Student: The target is a bacterial four-helix bundle protein, possibly one domain of it: MDFEQLDVWKRSARLSAELYRHFADSRDFGFKDQITRSGLSVPSNIAEGMARLTIRDRTKFLYIAKGSCAELRTQVYIGMEIGYIEREKGNLWVVETKNIAAMLTGLIRKQSDFG

The starting design is a 78-residue minibinder: DEADEEFKEFEKFMRKFIKLLEKRAPKNGDEEFRVLMKLFKQAEDRIDYVKIFIQILKFLIKNDPDLFLEVLDEVDDD

The two are predicted to dock like this:
């Protein structure tokens, strides 16, 4: 079973759960809400795309997921700068957002080649 | 056809995930969660099916990320 979409879904969903765990007790509700929403948006849009019937619609959702992934990466950088995220954990999360984005880009290119 | 094949495999994953979640989740859980689980079993349209799954995912990750991770690991081990 070749499920690059399922694999990127699993990775992004795992990252989203890690973010919720990390920020569970945060009192900065605005930052918590933004970063956890961005994180959750990635797997949500990947799953939404998998339900669509056309390659064009599926690709649209992958682009949205990629945008959310870039937004999340920026928020992780900000969280590291203002002291909400330790450097070591933040660096691991940044790398993971880059990995997820690369996987999404590869999926988009494959679908564009056929469409 | 290709979209249908990919959806069938995602559907298989979602069904396995929900089945394992039912075994692990507290029976006296939140009413919203119980309604979502019931709706997932009743859904027939693929878009509704996935939207309900996403809501279950959002609820679980927000309220019990550790349970989410445990179930996800179990699905992967199978």
């Amino acid at each position: 079973m070749d499920f690059e979409q399922l694999d990127v879904w699993k990775r992004s969903a795992r990252l989203s759960a890690e973010l919720y765990r990390h920020f569970a007790d945060s009192r900065d509700f605005g930052f918590k809400d933004q970063i956890t929403r961005s994180g959750l948006s990635v797997p949500s849009n990947i799953a939404e795309g998998m339900a669509r019937l056309t390659i064009r619609d599926r690709t649209k959702f992958l682009y949205i997921a990629k945008g959310s992934c870039a937004e999340l990466r920026t928020q992780v950088y900000i969280g590291m700068e203002i002291g909400y995220i330790e450097r070591e954990k933040g660096n691991l999360w940044v790398v993971e957002t880059k990995n997820i984005a690369a996987m999404l880009t590869g999926l988009i290119r494959k679908q564009s080649d056929f469409g | 056809d290709e979209a249908d094949e990919e959806f069938k495999e995602f559907e298989k994953f979602m069904r396995k995930f929900i089945k394992l979640l039912e075994k692990r989740a507290p029976k006296n859980g939140d009413e919203e969660f119980r309604v979502l689980m019931k709706l997932f079993k009743q859904a027939e349209d693929r878009i509704d099916y996935v939207k309900i799954f996403i809501q279950i995912l959002k609820f679980l990750i927000k309220n019990d990320p550790d349970l989410f991770l445990e179930v996800l690991d179990e699905v992967d081990d199978d």

How does it sit?

Tutor: Three of its helices meet the target. On helix 1, Phe7, Phe10 and Phe13 cover a patch including the target's Leu6, Trp9, Met50 and Ala51. Helix 3 runs from target Ala51 to Tyr20. Helix 4 lies over target Ala13 and Ala17, its aspartates pairing with target Lys10, Arg14 and Arg21. All structures and binding effects here are computed, not measured.

Student: Each trial is compared with the baseline, the best design so far. What does swapping binder Glu9 to Met do?

Tutor: Predicted affinity is about unchanged, so the baseline stays. Glu9 rests against the target's Phe3, and Met keeps that contact while also reaching target Met1. A greasy side chain suits those neighbors, but they sit in a terminal loop, which may be too mobile to reward it.

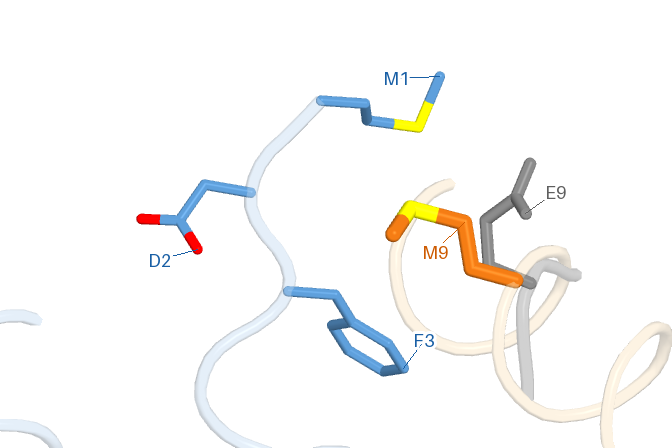
Glu9 to Met, with the old side chain gray, the new one orange, and target Met1, Asp2 and Phe3 blue. The close-ups each come from a single predicted structure, whose polar contacts are dashed; some don't hold up in repeat predictions, and the text doesn't count them.

Student: And Asp4 to Trp?

Tutor: It is predicted to be harmless, with no gain to keep. Neither residue makes a lasting target contact from this spot on helix 1, so the large ring probably has nothing to bury against.

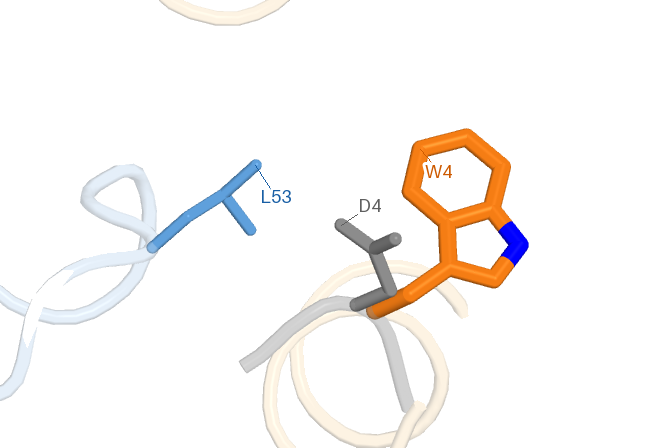
Asp4 to Trp, shown with target Leu53.

Student: What about Arg46 to Gly, on helix 3?

Tutor: The design is predicted to bind about as well, and Arg stays. Arg46 hydrogen-bonds to the backbone of target Ala51 and leans on target Leu53. Gly gives up both, which suggests that they contribute little.

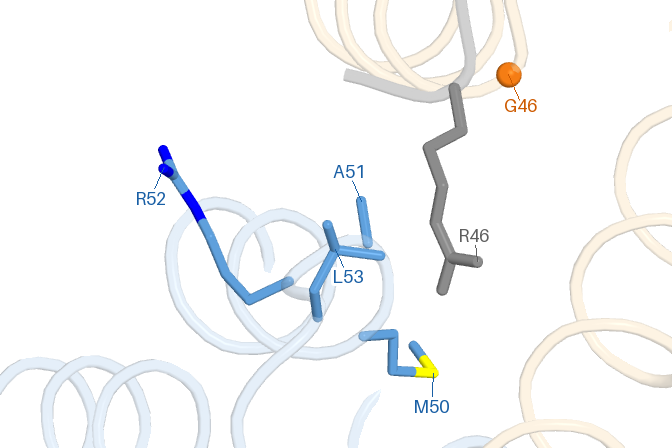
Arg46 to Gly, beside target Met50, Ala51, Arg52 and Leu53.

Student: How do Phe13 to His and Leu69 to Phe fare together?

Tutor: Predicted binding holds level, and neither is kept. His13 meets the same target residues as Phe did: Leu6, Trp9 and Lys10. On helix 4, Phe69 retains target Arg14 and Ala17 and adds Glu18 and Arg21. The wider footprint brings no net benefit, though one swap could be masking the other.

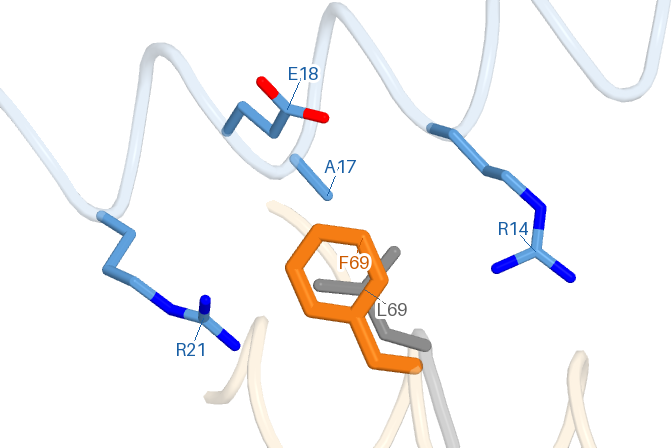
Leu69 to Phe, with target Arg14, Ala17, Glu18 and Arg21.

Student: What happens with Pro65 to Val?

Tutor: It is expected neither to help nor to hurt, so Pro remains. On helix 4, Pro touches the target's Ala17 and Arg21, while Val touches only Ala17. Nearby contacts shift too, but either small nonpolar residue seems acceptable.

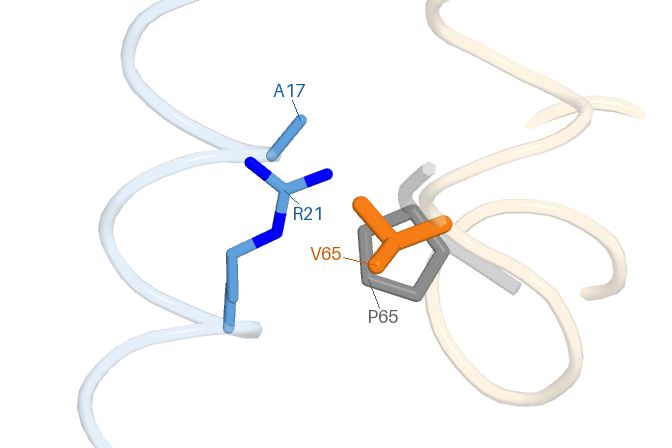
Pro65 to Val, near target Ala17 and Arg21.

Student: And Ile61 to Leu?

Tutor: Predicted affinity increases, and this becomes the baseline. Ile61, on helix 3, lies against the target's Ser16, Ala17 and Tyr20. Leu keeps Ala17 and Tyr20, while binder Pro65 loses touch with Ala17, so the contacts alone don't explain the gain. Leu branches farther from the backbone and generally favors helices more than Ile, so it may settle more comfortably on this surface.

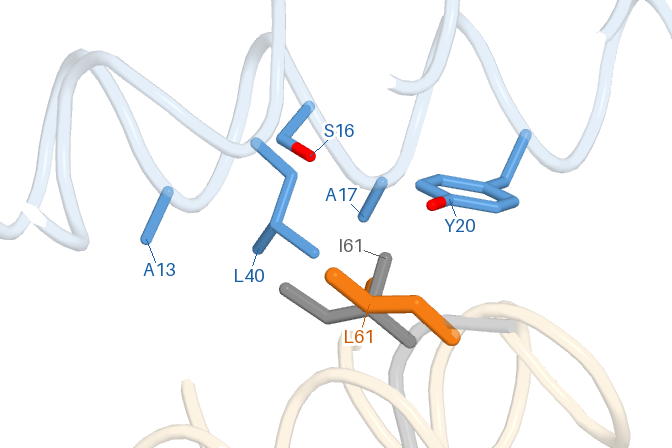
Ile61 to Leu, among target Ala13, Ser16, Ala17, Tyr20 and Leu40.

Student: With Leu61 in place, what does Glu6 to Gln do?

Tutor: Predicted affinity barely moves, and the swap is set aside. In this baseline, Glu6 on helix 1 hydrogen-bonds to target Gln5 and forms a salt bridge with target Arg58. Gln still touches Gln5 and hydrogen-bonds to Arg58, so the negative charge appears dispensable.

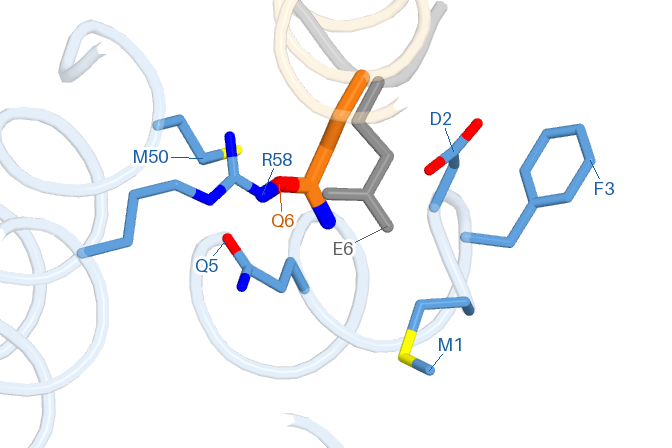
Glu6 to Gln, with target residues including Phe3, Gln5 and Arg58.

Student: What if Glu6 to Gln comes with Leu72 to Phe?

Tutor: The pair is predicted to bind better, and both join the baseline. On helix 4, Leu72 touches only target Arg14, whereas Phe also reaches target Trp9 and Lys10. An aromatic ring plausibly suits the tryptophan and the long carbon stems of those basic residues. Gln6 now leaves target Arg58, nestles against target Phe3 and Gln5, and hydrogen-bonds to the target backbone at Gln5 and Leu6. Since Gln6 alone makes little difference, Phe72 is the likelier cause, but it is never tried alone and the two may cooperate.

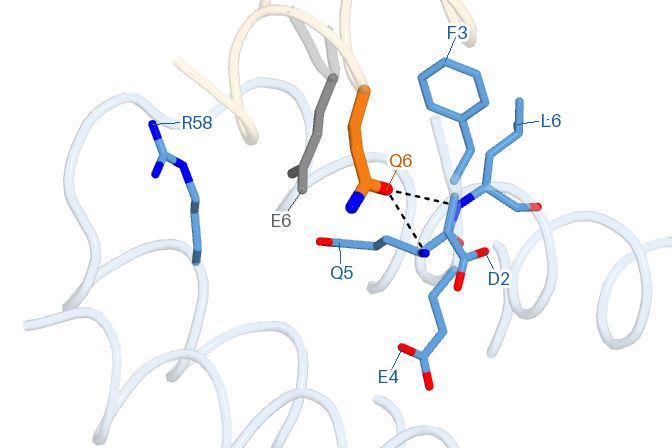
Glu6 to Gln in the paired swap, with target residues including Phe3, Gln5, Leu6 and Arg58.

Student: How about Glu9 to Ala with Asp66 to Glu?

Tutor: Together they leave predicted binding much the same, so the baseline stands. Ala9 keeps target Phe3 but no longer reaches target Leu6. Glu66, on helix 4, preserves the salt bridge to target Arg21 and also lies against that side chain. Either acid seems able to span the gap.

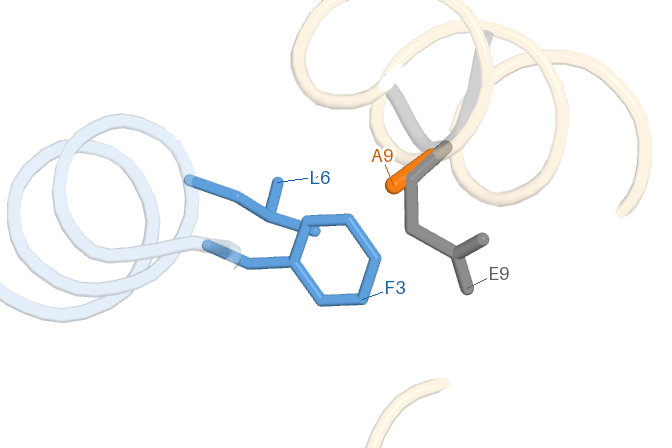
Glu9 to Ala, beside target Phe3 and Leu6.

Student: And Phe7 to Tyr?

Tutor: This is predicted to be neutral and isn't adopted. Both rings cover the target's Met50 and Ala51. The ring probably does the work, since the added hydroxyl finds no steady hydrogen-bond partner on the target.

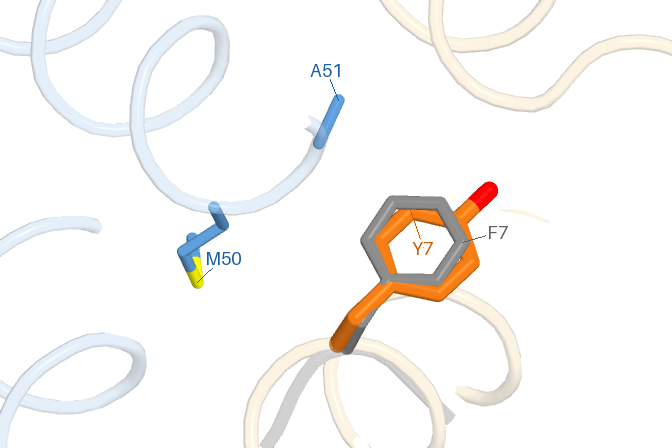
Phe7 to Tyr, against target Met50 and Ala51.

Student: What comes of Ile54 to Lys plus Leu57 to Gln?

Tutor: Predicted affinity stays about where it is, and neither carries forward. Ile54, on helix 3, touches target Ser44 and Ala47. Lys keeps Ser44 and trades Ala47 for a salt bridge with target Glu48. Position 57 moves from target Trp9 to Leu40. The new charge pair may offset lost nonpolar contact, but this trial can't separate the effects.

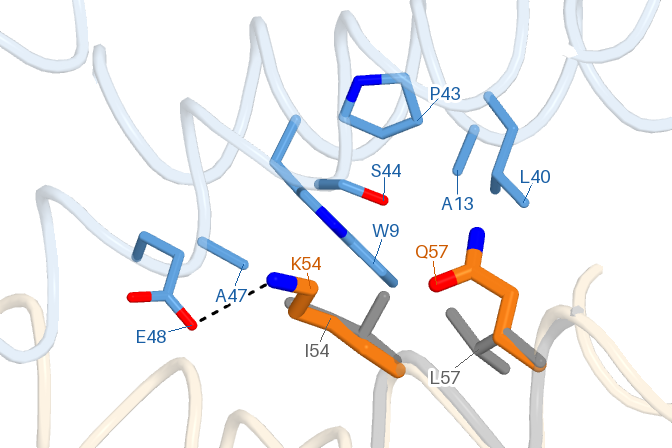
Ile54 to Lys and Leu57 to Gln, with target residues including Trp9, Leu40, Ser44, Ala47 and Glu48.

Student: What about Ile47 to Gln?

Tutor: No real change in binding is expected, so Ile stays. From helix 3 it touches Arg52 in a target loop, and Gln adds the neighboring Ala51. This spot may be exposed enough to accept either a polar or a nonpolar residue.

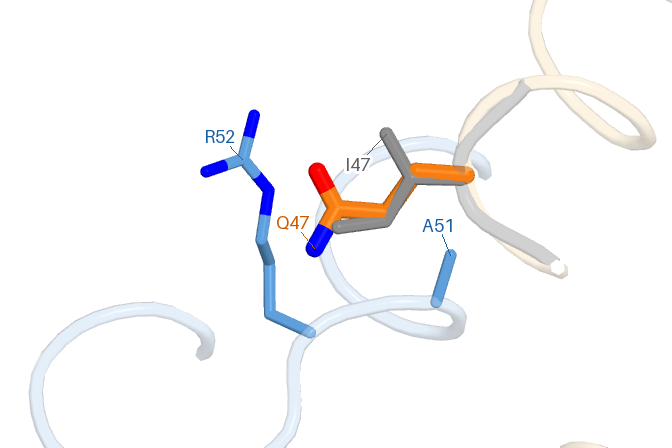
Ile47 to Gln, near target Ala51 and Arg52.

Student: And Phe13 to Trp?

Tutor: Predicted binding is neither stronger nor weaker, and Phe is retained. Trp keeps the target's Trp9 and Lys10 and adds its Leu6. However, binder Phe72 loses target Trp9, and binder Ile54 loses target Ala47. The larger ring may simply compete with its neighbors for space.

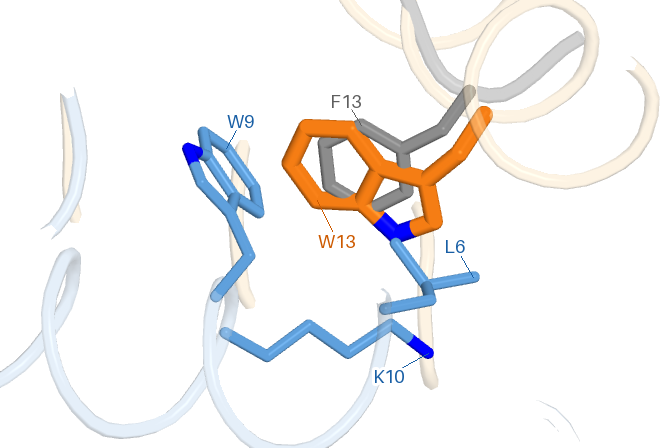
Phe13 to Trp, with target Leu6, Trp9 and Lys10.

Student: How does Pro65 to Val do on the current baseline?

Tutor: Again it is predicted to be harmless, and it isn't kept. Pro now touches target Tyr20 and Arg21, and Val adds Ala17. Meanwhile, target Ala13 passes from binder Phe68 to Phe72, which looks more like rearrangement than a tighter fit.

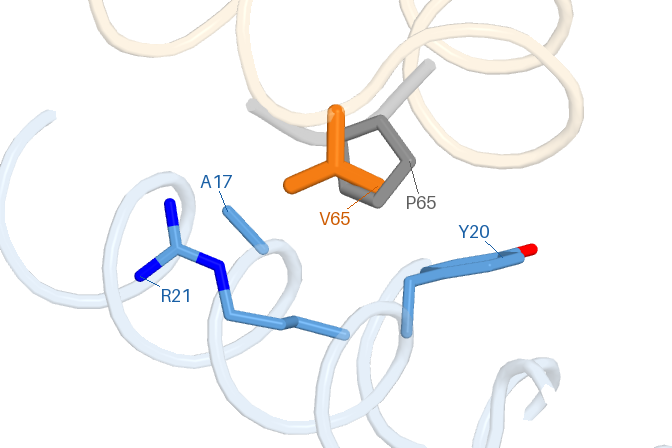
Pro65 to Val, beside target Ala17, Tyr20 and Arg21.

Student: And Arg46 to Pro?

Tutor: Predicted affinity is similar, leaving the baseline as it is. Pro only grazes target Ala51, losing the backbone hydrogen bond there and the contact with target Leu53. As with Gly, the arginine's interactions appear optional.

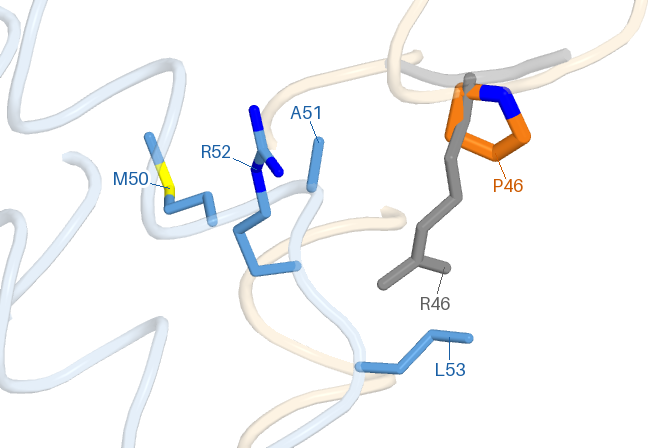
Arg46 to Pro, with target Met50, Ala51, Arg52 and Leu53.

Student: What about combining Glu9 to Ala with Pro65 to Val?

Tutor: The combination is predicted to bind about equally well and is not adopted. Ala9 again holds target Phe3 and loses Leu6, while Val65 keeps target Tyr20 and exchanges Arg21 for Ala17. Both positions seem tolerant, in line with their earlier trials.

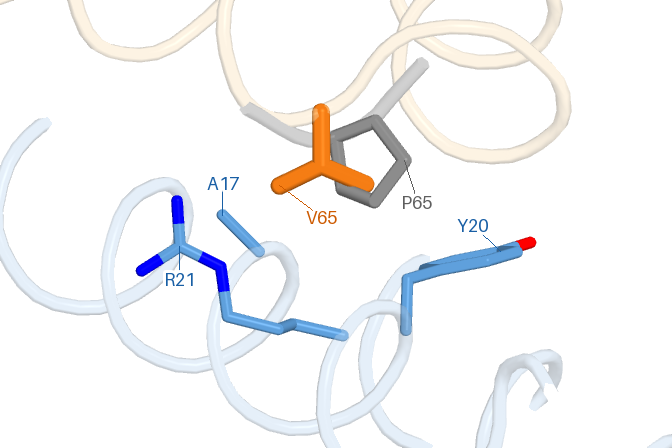
Pro65 to Val in the paired swap, with target Ala17, Tyr20 and Arg21.

Student: Which design comes out best overall?

Tutor: The one carrying Ile61 to Leu, Glu6 to Gln and Leu72 to Phe. It is predicted to bind far better than the start, and its interface is modelled with confidence. Its sequence is: DEADEQFKEFEKFMRKFIKLLEKRAPKNGDEEFRVLMKLFKQAEDRIDYVKIFIQILKFLLKNDPDLFLEVFDEVDDD

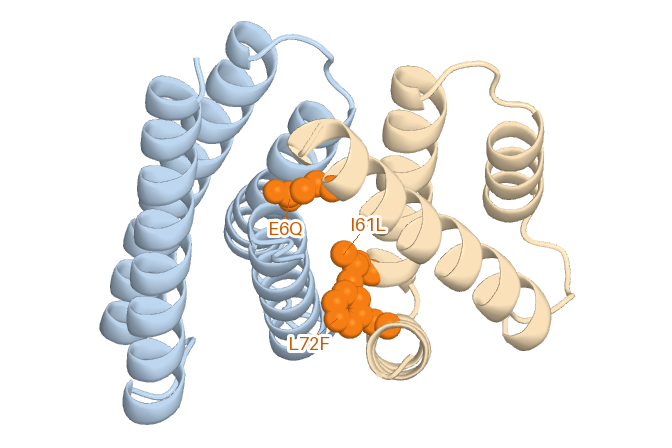
The whole final complex, with the target pale blue, the binder pale orange, and the changed side chains Gln6, Leu61 and Phe72 as orange spheres.

Student: So what does this target want from a binder?

Tutor: The predictions favor a nonpolar face with polar edges. They prefer Leu over Ile at binder position 61, against target Ala17 and Tyr20. They also favor aromatic Phe72 over target Trp9, Lys10 and Arg14, together with Gln6 hydrogen-bonding to the target backbone.

Binder Phe7, Phe10, Phe13, Val50, Phe53, Ile54, Leu57 and Phe68 supply much of the remaining nonpolar face, while Asp66, Asp73 and Asp76 pair with target Arg21, Arg14 and Lys10. Several of these are never varied, so their importance is inferred from the structure.

No trial is predicted to be plainly harmful, so what to avoid is mostly unproductive change: bulk that misses the target, as at binder position 4, larger rings at 7 and 13, and adjustments at tolerant positions 9, 46, 47 and 65. Extra contacts alone are a poor guide to predicted affinity.